Side-chain changes in a minibinder against a cytochrome c5 family protein

The target, a cytochrome c5 family protein from Betaproteobacteria, has the sequence: MSTFRSLGFFTLSLVFAQSAYAQSSLLQARSSGEQVYKTVCIACHETGVANAPKYGDRAAWAPLIAEGQNVLTAHAWVGVRGMPARGGNAELSLADFSRGVAYMAQAAGGNWKDPDAKLLRDIANEADKRLTGSIKEQQSMQRELRKIVKAAK

The starting binder, 88 residues long, has the sequence: MSFYERELARLSPIEREYVSYFPSIERYIQNGNFPEALQLLRFFREAQRSLRDSKSDPELRAIAARLYEQAEKSYDAVRELERRARRQ

Predicted structure:
Amino acid sequence: MSTFRSLGFFTLSLVFAQSAYAQSSLLQARSSGEQVYKTVCIACHETGVANAPKYGDRAAWAPLIAEGQNVLTAHAWVGVRGMPARGGNAELSLADFSRGVAYMAQAAGGNWKDPDAKLLRDIANEADKRLTGSIKEQQSMQRELRKIVKAAK
Amino acid sequence: MSFYERELARLSPIEREYVSYFPSIERYIQNGNFPEALQLLRFFREAQRSLRDSKSDPELRAIAARLYEQAEKSYDAVRELERRARRQ
């Protein structure tokens, strides 16, 4: 009975320690929206380079926020006119990118929070759909060029 | 040594936090997309100039000024990699 109680107490302590370790590892492996903004987004969104909507500019952000969190985030992830795909960082995860977008939208009066798993899937699906369309357009252009090269032979 | 490793070595620890676009440059280089790599560098050089000349936090402006000054070395690094790839 003492070994069972010691084992139970010891396993409870190990569970708490493992949970704290797991949460610490997740925090080390992920970035807050503020950290993403300060290191990735700030270069363009602090001053509005290439017509980037400025951080905190409620008027500029209002129509973007109105598009919806999944749509705006997805379009920004794949790149829109003037904004590089993934904010210019190929190692930035969709989850971290989305936290940066939510942080900026919140600073401009939006009611956006970090995406949960469902919203992240919706963002991914919308981004995949947009990327698929872009690939099809590029493939169509490539096929046209290949016909010209073939005909010239 | 990769473009990423070489260019990071020229920067202080704090400056390295502000070149988040370097992985994208590396990916473009790996795919042979040197014009896209150079265009992205020009884009962020202009962003660093704008940030340097802004009314933002003085420490951030100093970092931007440094990165703006270093951008030509990054261009030269990518152009050298482009020349080497053409010889292969």
């Amino acid at each position: 009975m003492s070994t069972f109680r010691s084992l139970g107490f010891f396993t409870l302590s190990l569970v708490f320690a493992q949970s704290a370790y797991a949460q610490s590892s997740l925090l080390q492996a992920r970035s807050s929206g503020e950290q993403v903004y300060k290191t990735v987004c700030i270069a363009c969104h602090e001053t509005g380079v290439a017509n980037a909507p400025k951080y905190g500019d409620r008027a500029a952000w209002a129509p973007l926020i109105a598009e919806g969190q999944n749509v705006l985030t997805a379009h920004a992830w794949v790149g829109v006119r003037g904004m590089p795909a993934r904010g210019g960082n190929a190692e930035l995860s969709l989850a971290d990118f989305s936290r940066g977008v939510a942080y900026m939208a919140q600073a401009a009066g939006g009611n956006w929070k970090d995406p949960d798993a469902k919203l992240l899937r919706d963002i991914a699906n919308e981004a995949d759909k947009r990327l698929t369309g872009s690939i099809k357009e590029q493939q169509s252009m490539q096929r046209e060029l290949r016909k010209i090269v073939k005909a010239a032979k | 040594m990769s473009f990423y490793e070489r260019e990071l070595a020229r920067l202080s620890p704090i400056e390295r936090e502000y070149v988040s676009y370097f992985p994208s440059i590396e990916r473009y280089i790996q795919n042979g997309n040197f014009p896209e790599a150079l265009q992205l560098l020009r884009f962020f050089r202009e962003a660093q100039r704008s940030l340097r000349d802004s009314k933002s936090d003085p420490e951030l402006r100093a970092i931007a000024a440094r990165l703006y000054e270093q951008a030509e070395k990054s261009y030269d690094a990518v152009r050298e990699l482009e020349r080497r790839a053409r010889r292969q």

The site on the target comprises helical residues between K38 and T47, the adjoining loop residues V49 and A50, and a glycine-rich loop from G82 to E91. The binder meets it mainly with its third and fourth helices and nearby loops. All structures here are computed, so every effect on binding is a prediction rather than a measurement. Each variant is compared with the working design, the best so far, and positions to be changed are always the binder's.

The first variant changes Y to R at position 4, E to K at 17 and S to A at 50. The predicted verdict is stabilizing for binding. Y4 only grazes target E91, whereas the positively charged R4 forms a salt bridge with it. Binder A50 gives up serine's hydrogen bond to target T47 and packs against target V49, while position 17 stays marginal. The salt bridge is a plausible cause, though it is not tested alone. All three changes enter the working design.

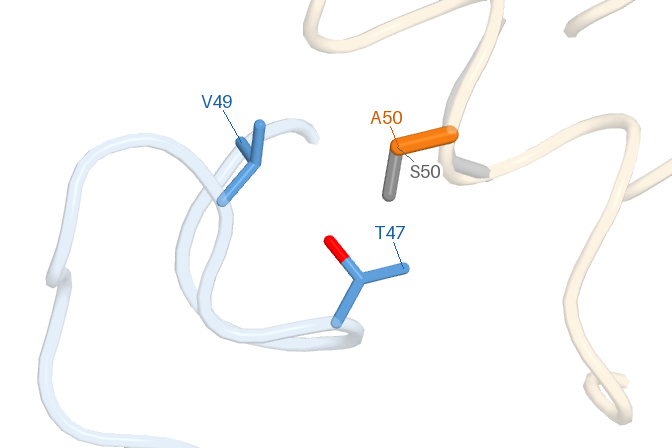
S to A at position 50 beside target T47 and V49, with the old side chain gray, the new one orange and target residues blue. These views use one predicted model apiece and draw its polar contacts as dashes; the description keeps to bonds found in a majority of the models.

The outcome of R to Q at position 27, L to I at 40 and S to L at 56 is a large predicted loss of binding. The complex cannot be modeled reliably. Glutamine would remove a positive charge near target R86, but the variant also reshapes the side chain resting on target P84 and puts a greasy one beside target E46.

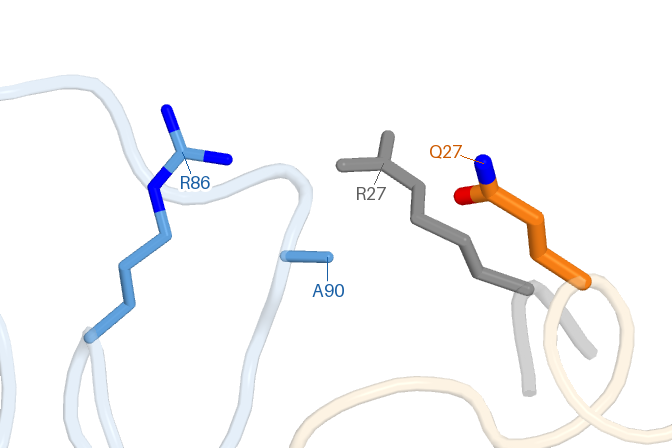
R to Q at position 27, overlaid on the earlier pose, with target R86 and A90.

With P to Q at position 23, F to Y at 43 and F to N at 44, predicted affinity falls far below the working design's. No dependable pose emerges. The two phenylalanines cover target A43, C44, A50, P84 and G88, and the proline lies against target E91. Adding polar groups to these packing surfaces may be costly.

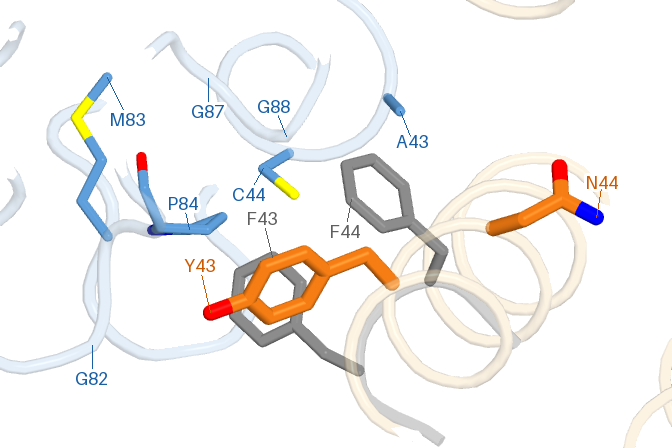
F to Y at position 43 and F to N at 44, overlaid on the earlier pose, with target A43, C44, P84 and G88.

Changing S to N at position 20, L to I at 40 and F to A at 43 sharply decreases predicted affinity. The binder's placement becomes uncertain. Alanine probably leaves a gap over target P84, the same residue that L40 covers, and asparagine may crowd the spot where S20 meets target V40 and N89.

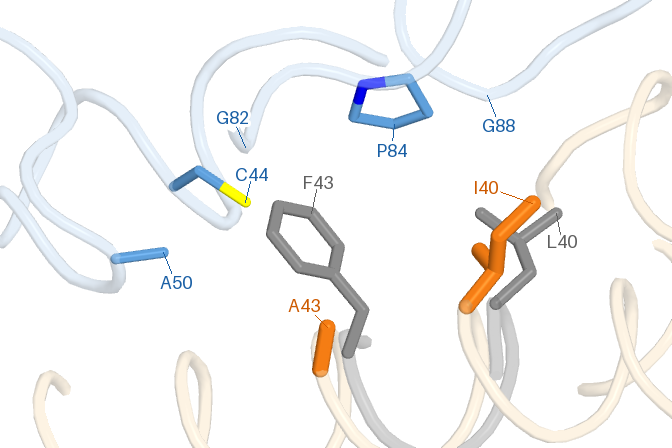
F to A at position 43 and L to I at 40, overlaid on the earlier pose, with target C44, A50 and P84.

Introduce Y to W at position 21 and the model gives an improvement in binding. Both rings only brush target G88, and binder A47 loses its packing on target A43, so the contacts do not explain the gain. W21 joins the working design.

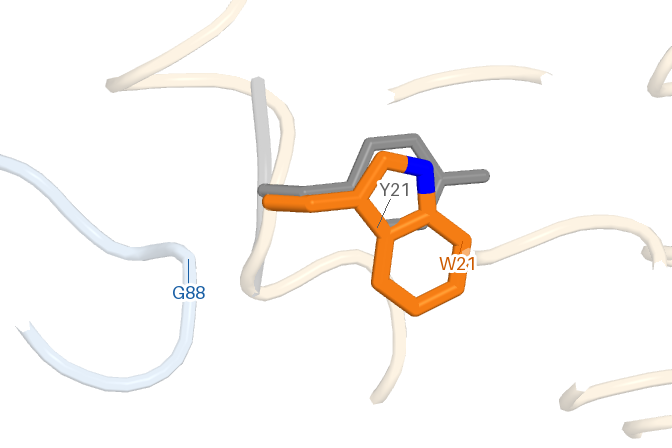
Y to W at position 21, with target G88.

For S to L at position 56 alone, the predicted verdict is strongly destabilizing for binding. Serine's hydroxyl hydrogen-bonds to target E46, and with leucine no credible pose remains. The likely lesson is that this carboxylate needs a small polar partner.

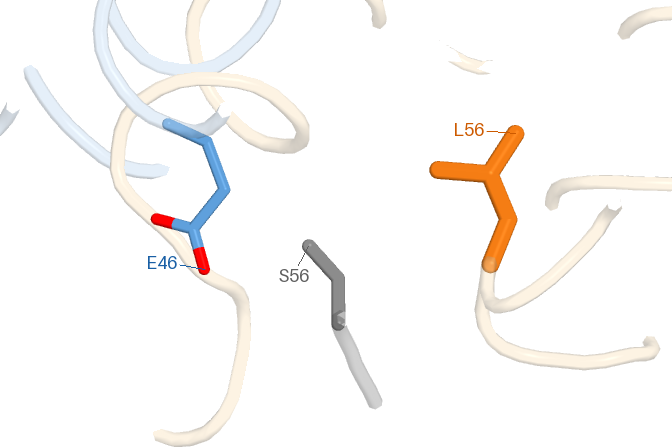
S to L at position 56, overlaid on the earlier pose, with target E46.

The computed outcome of Y to L at position 18 with F to L at 43 is a large loss of binding. Y18 makes only glancing contact with target K38, while F43 packs against target C44, A50 and P84. Both rings are gone and no reliable pose remains, so neither change can be singled out.

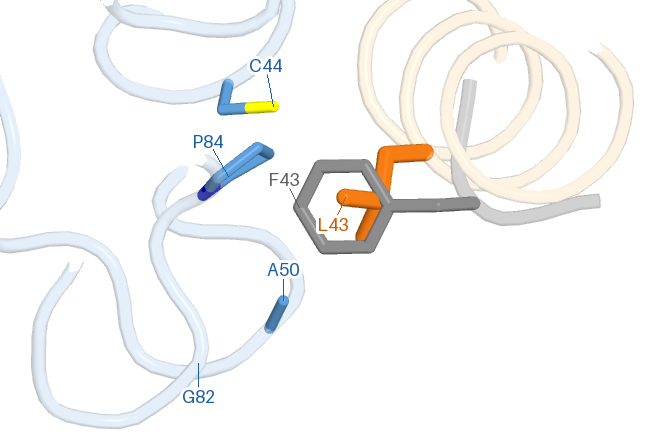
F to L at position 43, overlaid on the earlier pose, with target C44, A50 and P84.

Pairing Y to L at position 18 with S to L at 56 brings a steep decline in predicted affinity. Again the binder has no settled placement. Replacing the serine that bonds to target E46 is already damaging alone, so this says little about position 18.

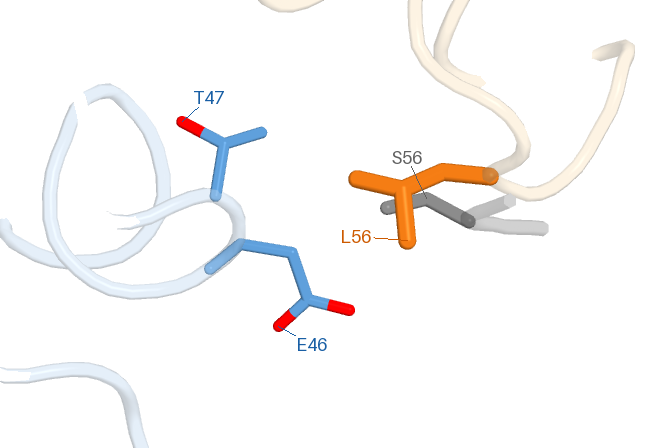
S to L at position 56, overlaid on the earlier pose, with target E46 and T47.

Changing I to K at position 14, S to G at 20 and P to A at 23 greatly decreases predicted affinity. The modeled complex is unreliable. I14 has no lasting target contact, but S20 packs against target V40 and P23 against target E91. Glycine and alanine offer less surface, and may loosen the backbone around the start of the third helix.

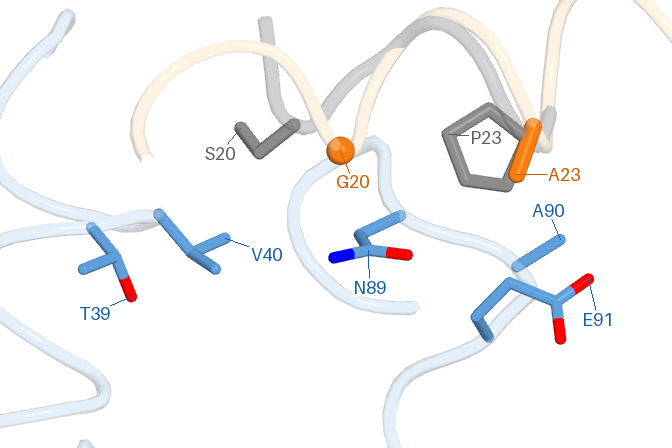
S to G at position 20 and P to A at 23, with target V40, N89 and E91.

Introduce R to Y at position 4, K to E at 17 and A to S at 50, and the prediction is a large decline in binding. This undoes the first variant while keeping W21. The hydrogen bond to target T47 returns, but the salt bridge to target E91 and position 50's packing on target V49 disappear. The three earlier changes thus hold their value as a set.

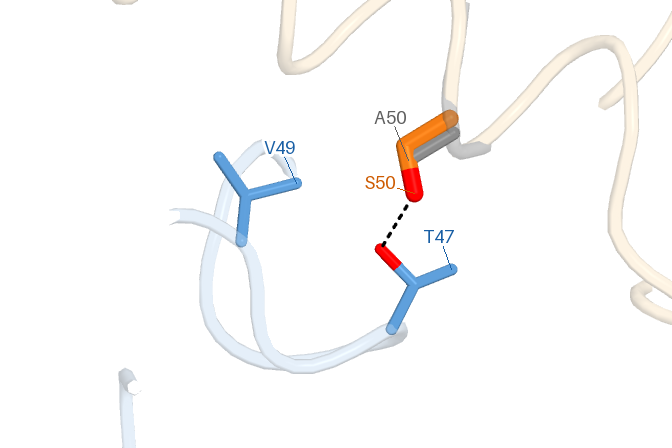
A to S at position 50, with the old binder overlaid on the new pose, beside target T47 and V49.

For Q to R at position 39 with F to L at 43, the predicted verdict is stabilizing for binding. Leucine keeps the contact with target P84 but gives up target C44 and A50, and binder A47 regains target A43. Position 39 makes no lasting contact in either form, so the source of the gain is unclear. L43 is evidently tolerated here, which casts suspicion on position 18 in the earlier pairing, although R39 could be compensating. Both changes enter the working design.

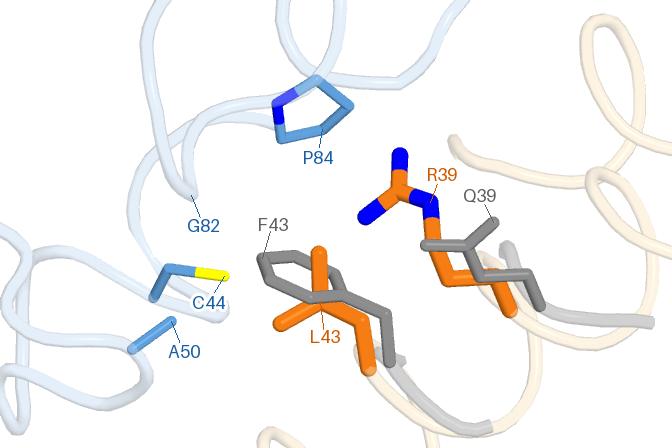
F to L at position 43 and Q to R at 39, with target C44, A50 and P84.

The outcome of P to A at position 23 alone is a large predicted loss of binding. Alanine still packs against target E91, but binder S20 leaves target V40 and trades its backbone hydrogen bond to target N89 for a different one. Binder S56 also loses its bond to target E46. Proline's rigid ring may therefore matter by holding the surrounding interface in register.

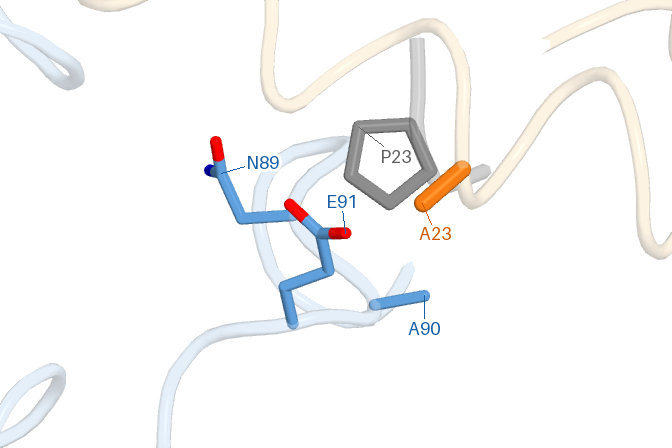
P to A at position 23, with target N89, A90 and E91.

With Y to L at position 18, S to G at 20 and P to A at 23, predicted affinity drops far below the working design's. The binder adopts another pose. Y18 packs against target T39 in the working design, whereas L18 grazes target I148, outside the site, and positions 20 and 23 lose their contacts. The proline change alone could account for a decline.

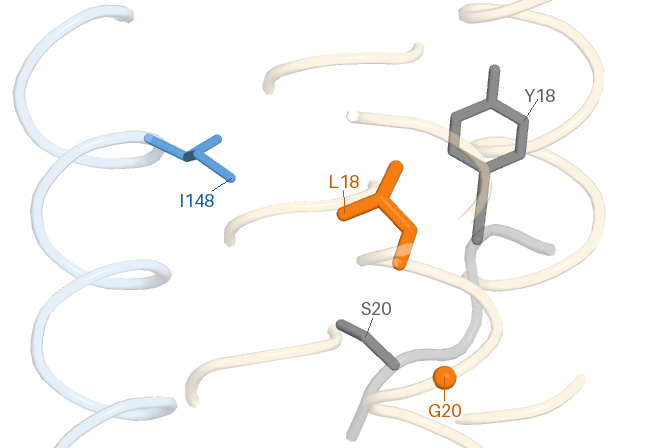
Y to L at position 18 and S to G at 20, with the old binder overlaid on the new pose, beside target I148.

Changing Y to L at position 18, S to L at 56 and A to E at 77 markedly decreases predicted affinity. No trustworthy pose results. Position 77 has no lasting target contact, so the lost ring at target T39 and the lost hydroxyl at target E46 are likelier causes.

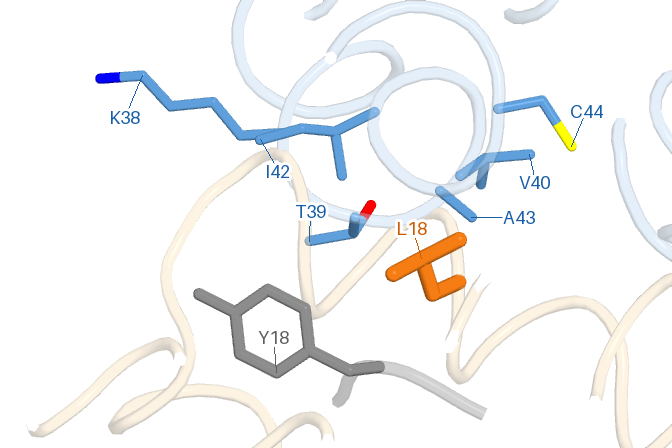
Y to L at position 18, overlaid on the earlier pose, with target K38, T39 and I42.

Introduce Y to L at position 18 with P to A at 23, and the model gives a severe decline in binding. Alanine at 23 alone still allows a pose, but this pair does not, suggesting that Y18's packing on target T39 adds support of its own.

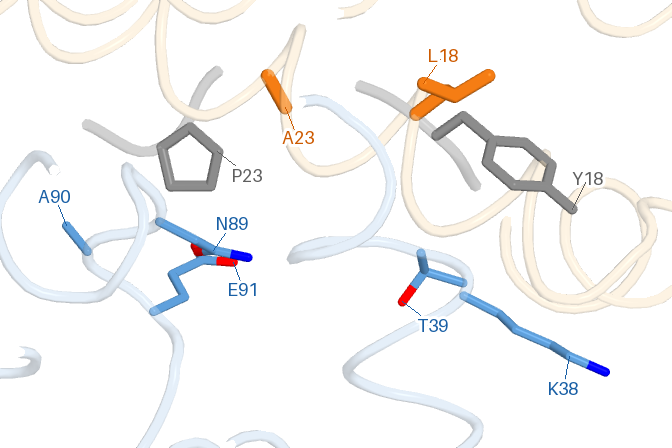
Y to L at position 18 and P to A at 23, overlaid on the earlier pose, with target T39 and E91.

For Y to W at position 18 with R to H at 27, the predicted verdict is strongly destabilizing for binding. The larger ring packs on target K38 instead of T39, H27 loses arginine's contact with target A90, and binder S56 lets go of target E46. Any relief of repulsion from target R86 apparently fails to compensate.

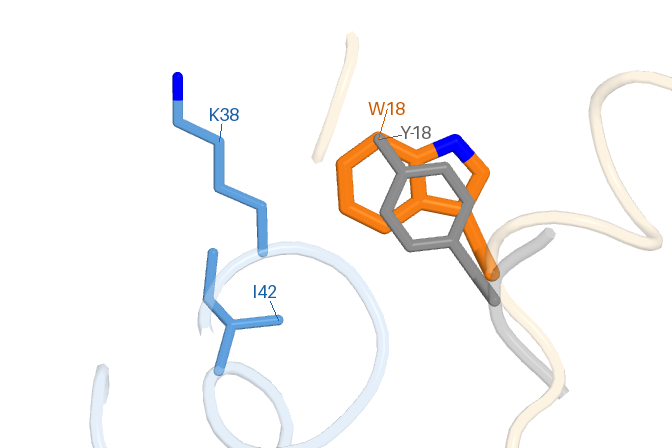
Y to W at position 18, with the old binder overlaid on the new pose, beside target K38 and I42.

The outcome of R to Y at position 4, K to P at 17 and S to A at 24 is a large predicted loss of binding. The salt bridge to target E91 goes, as do S24's hydrogen bonds to the backbone of target G88, N89 and A90, which alanine's methyl group cannot make. Proline may also strain the second helix. New packing of binder W21 on target C44 and P84 does not rescue the variant.

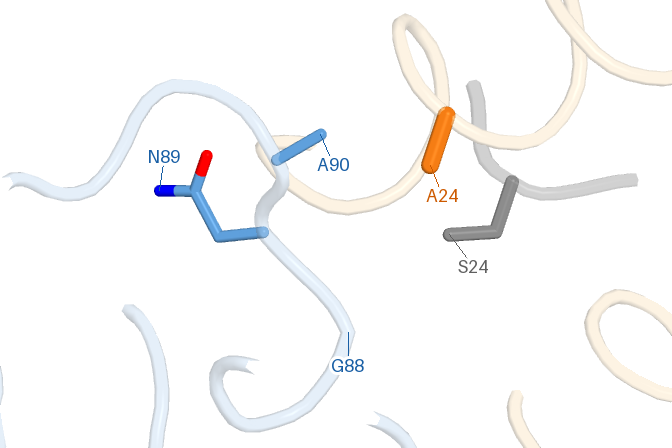
S to A at position 24, with target G88, N89 and A90.

With R to V at position 4, R to K at 27 and L to Y at 51, predicted affinity lies far below the working design's. Valine cannot form the salt bridge to target E91, though K27 still packs on target A90. The bulkier Y51 exchanges target T47 for I42, perhaps displacing binder L60, which loses that contact.

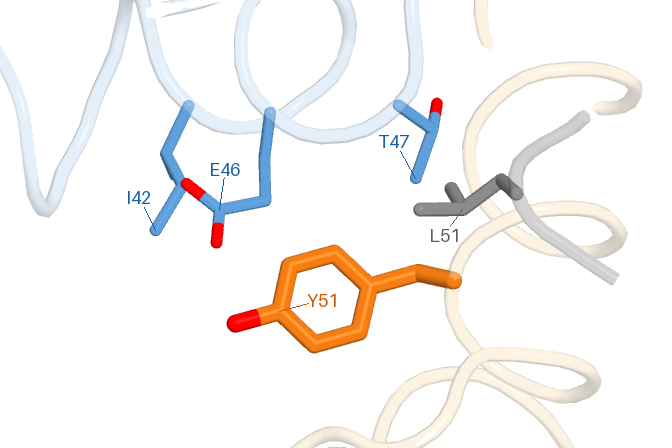
L to Y at position 51, with target I42, E46 and T47.

The best design overall carries R4, K17, W21, R39, L43 and A50. It has a confidently modeled interface and is predicted to bind far better than the start. Its sequence is: MSFRERELARLSPIERKYVSWFPSIERYIQNGNFPEALRLLRLFREAQRALRDSKSDPELRAIAARLYEQAEKSYDAVRELERRARRQ

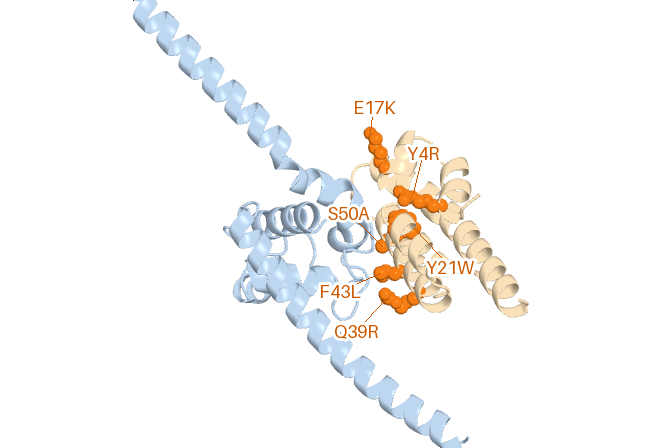
The final complex, with the target pale blue, the binder pale orange and side chains that differ from the start as orange spheres.

The predictions favor a nonpolar center with polar anchors around it. Binder L40, L43, F44 and A47 cover target P84, G88 and A43, while binder A50, L51 and L60 pack along target T47, E46 and I42. Around them, the models favor arginine at 4 for target E91, serine at 24 for the target's loop backbone and serine at 56 for target E46. They also favor proline at 23, tryptophan at 21, tyrosine at 18 against target T39 and serine at 20 against target V40.

The clearest changes to avoid, each tested alone, are leucine at 56 and alanine at 23. Polar or tiny replacements in the center, added bulk at 51, and replacements at 4, 18, 20, 24 or 27 of the residues above or of R27 also fare poorly in the models, but only in combinations, so their individual costs remain uncertain.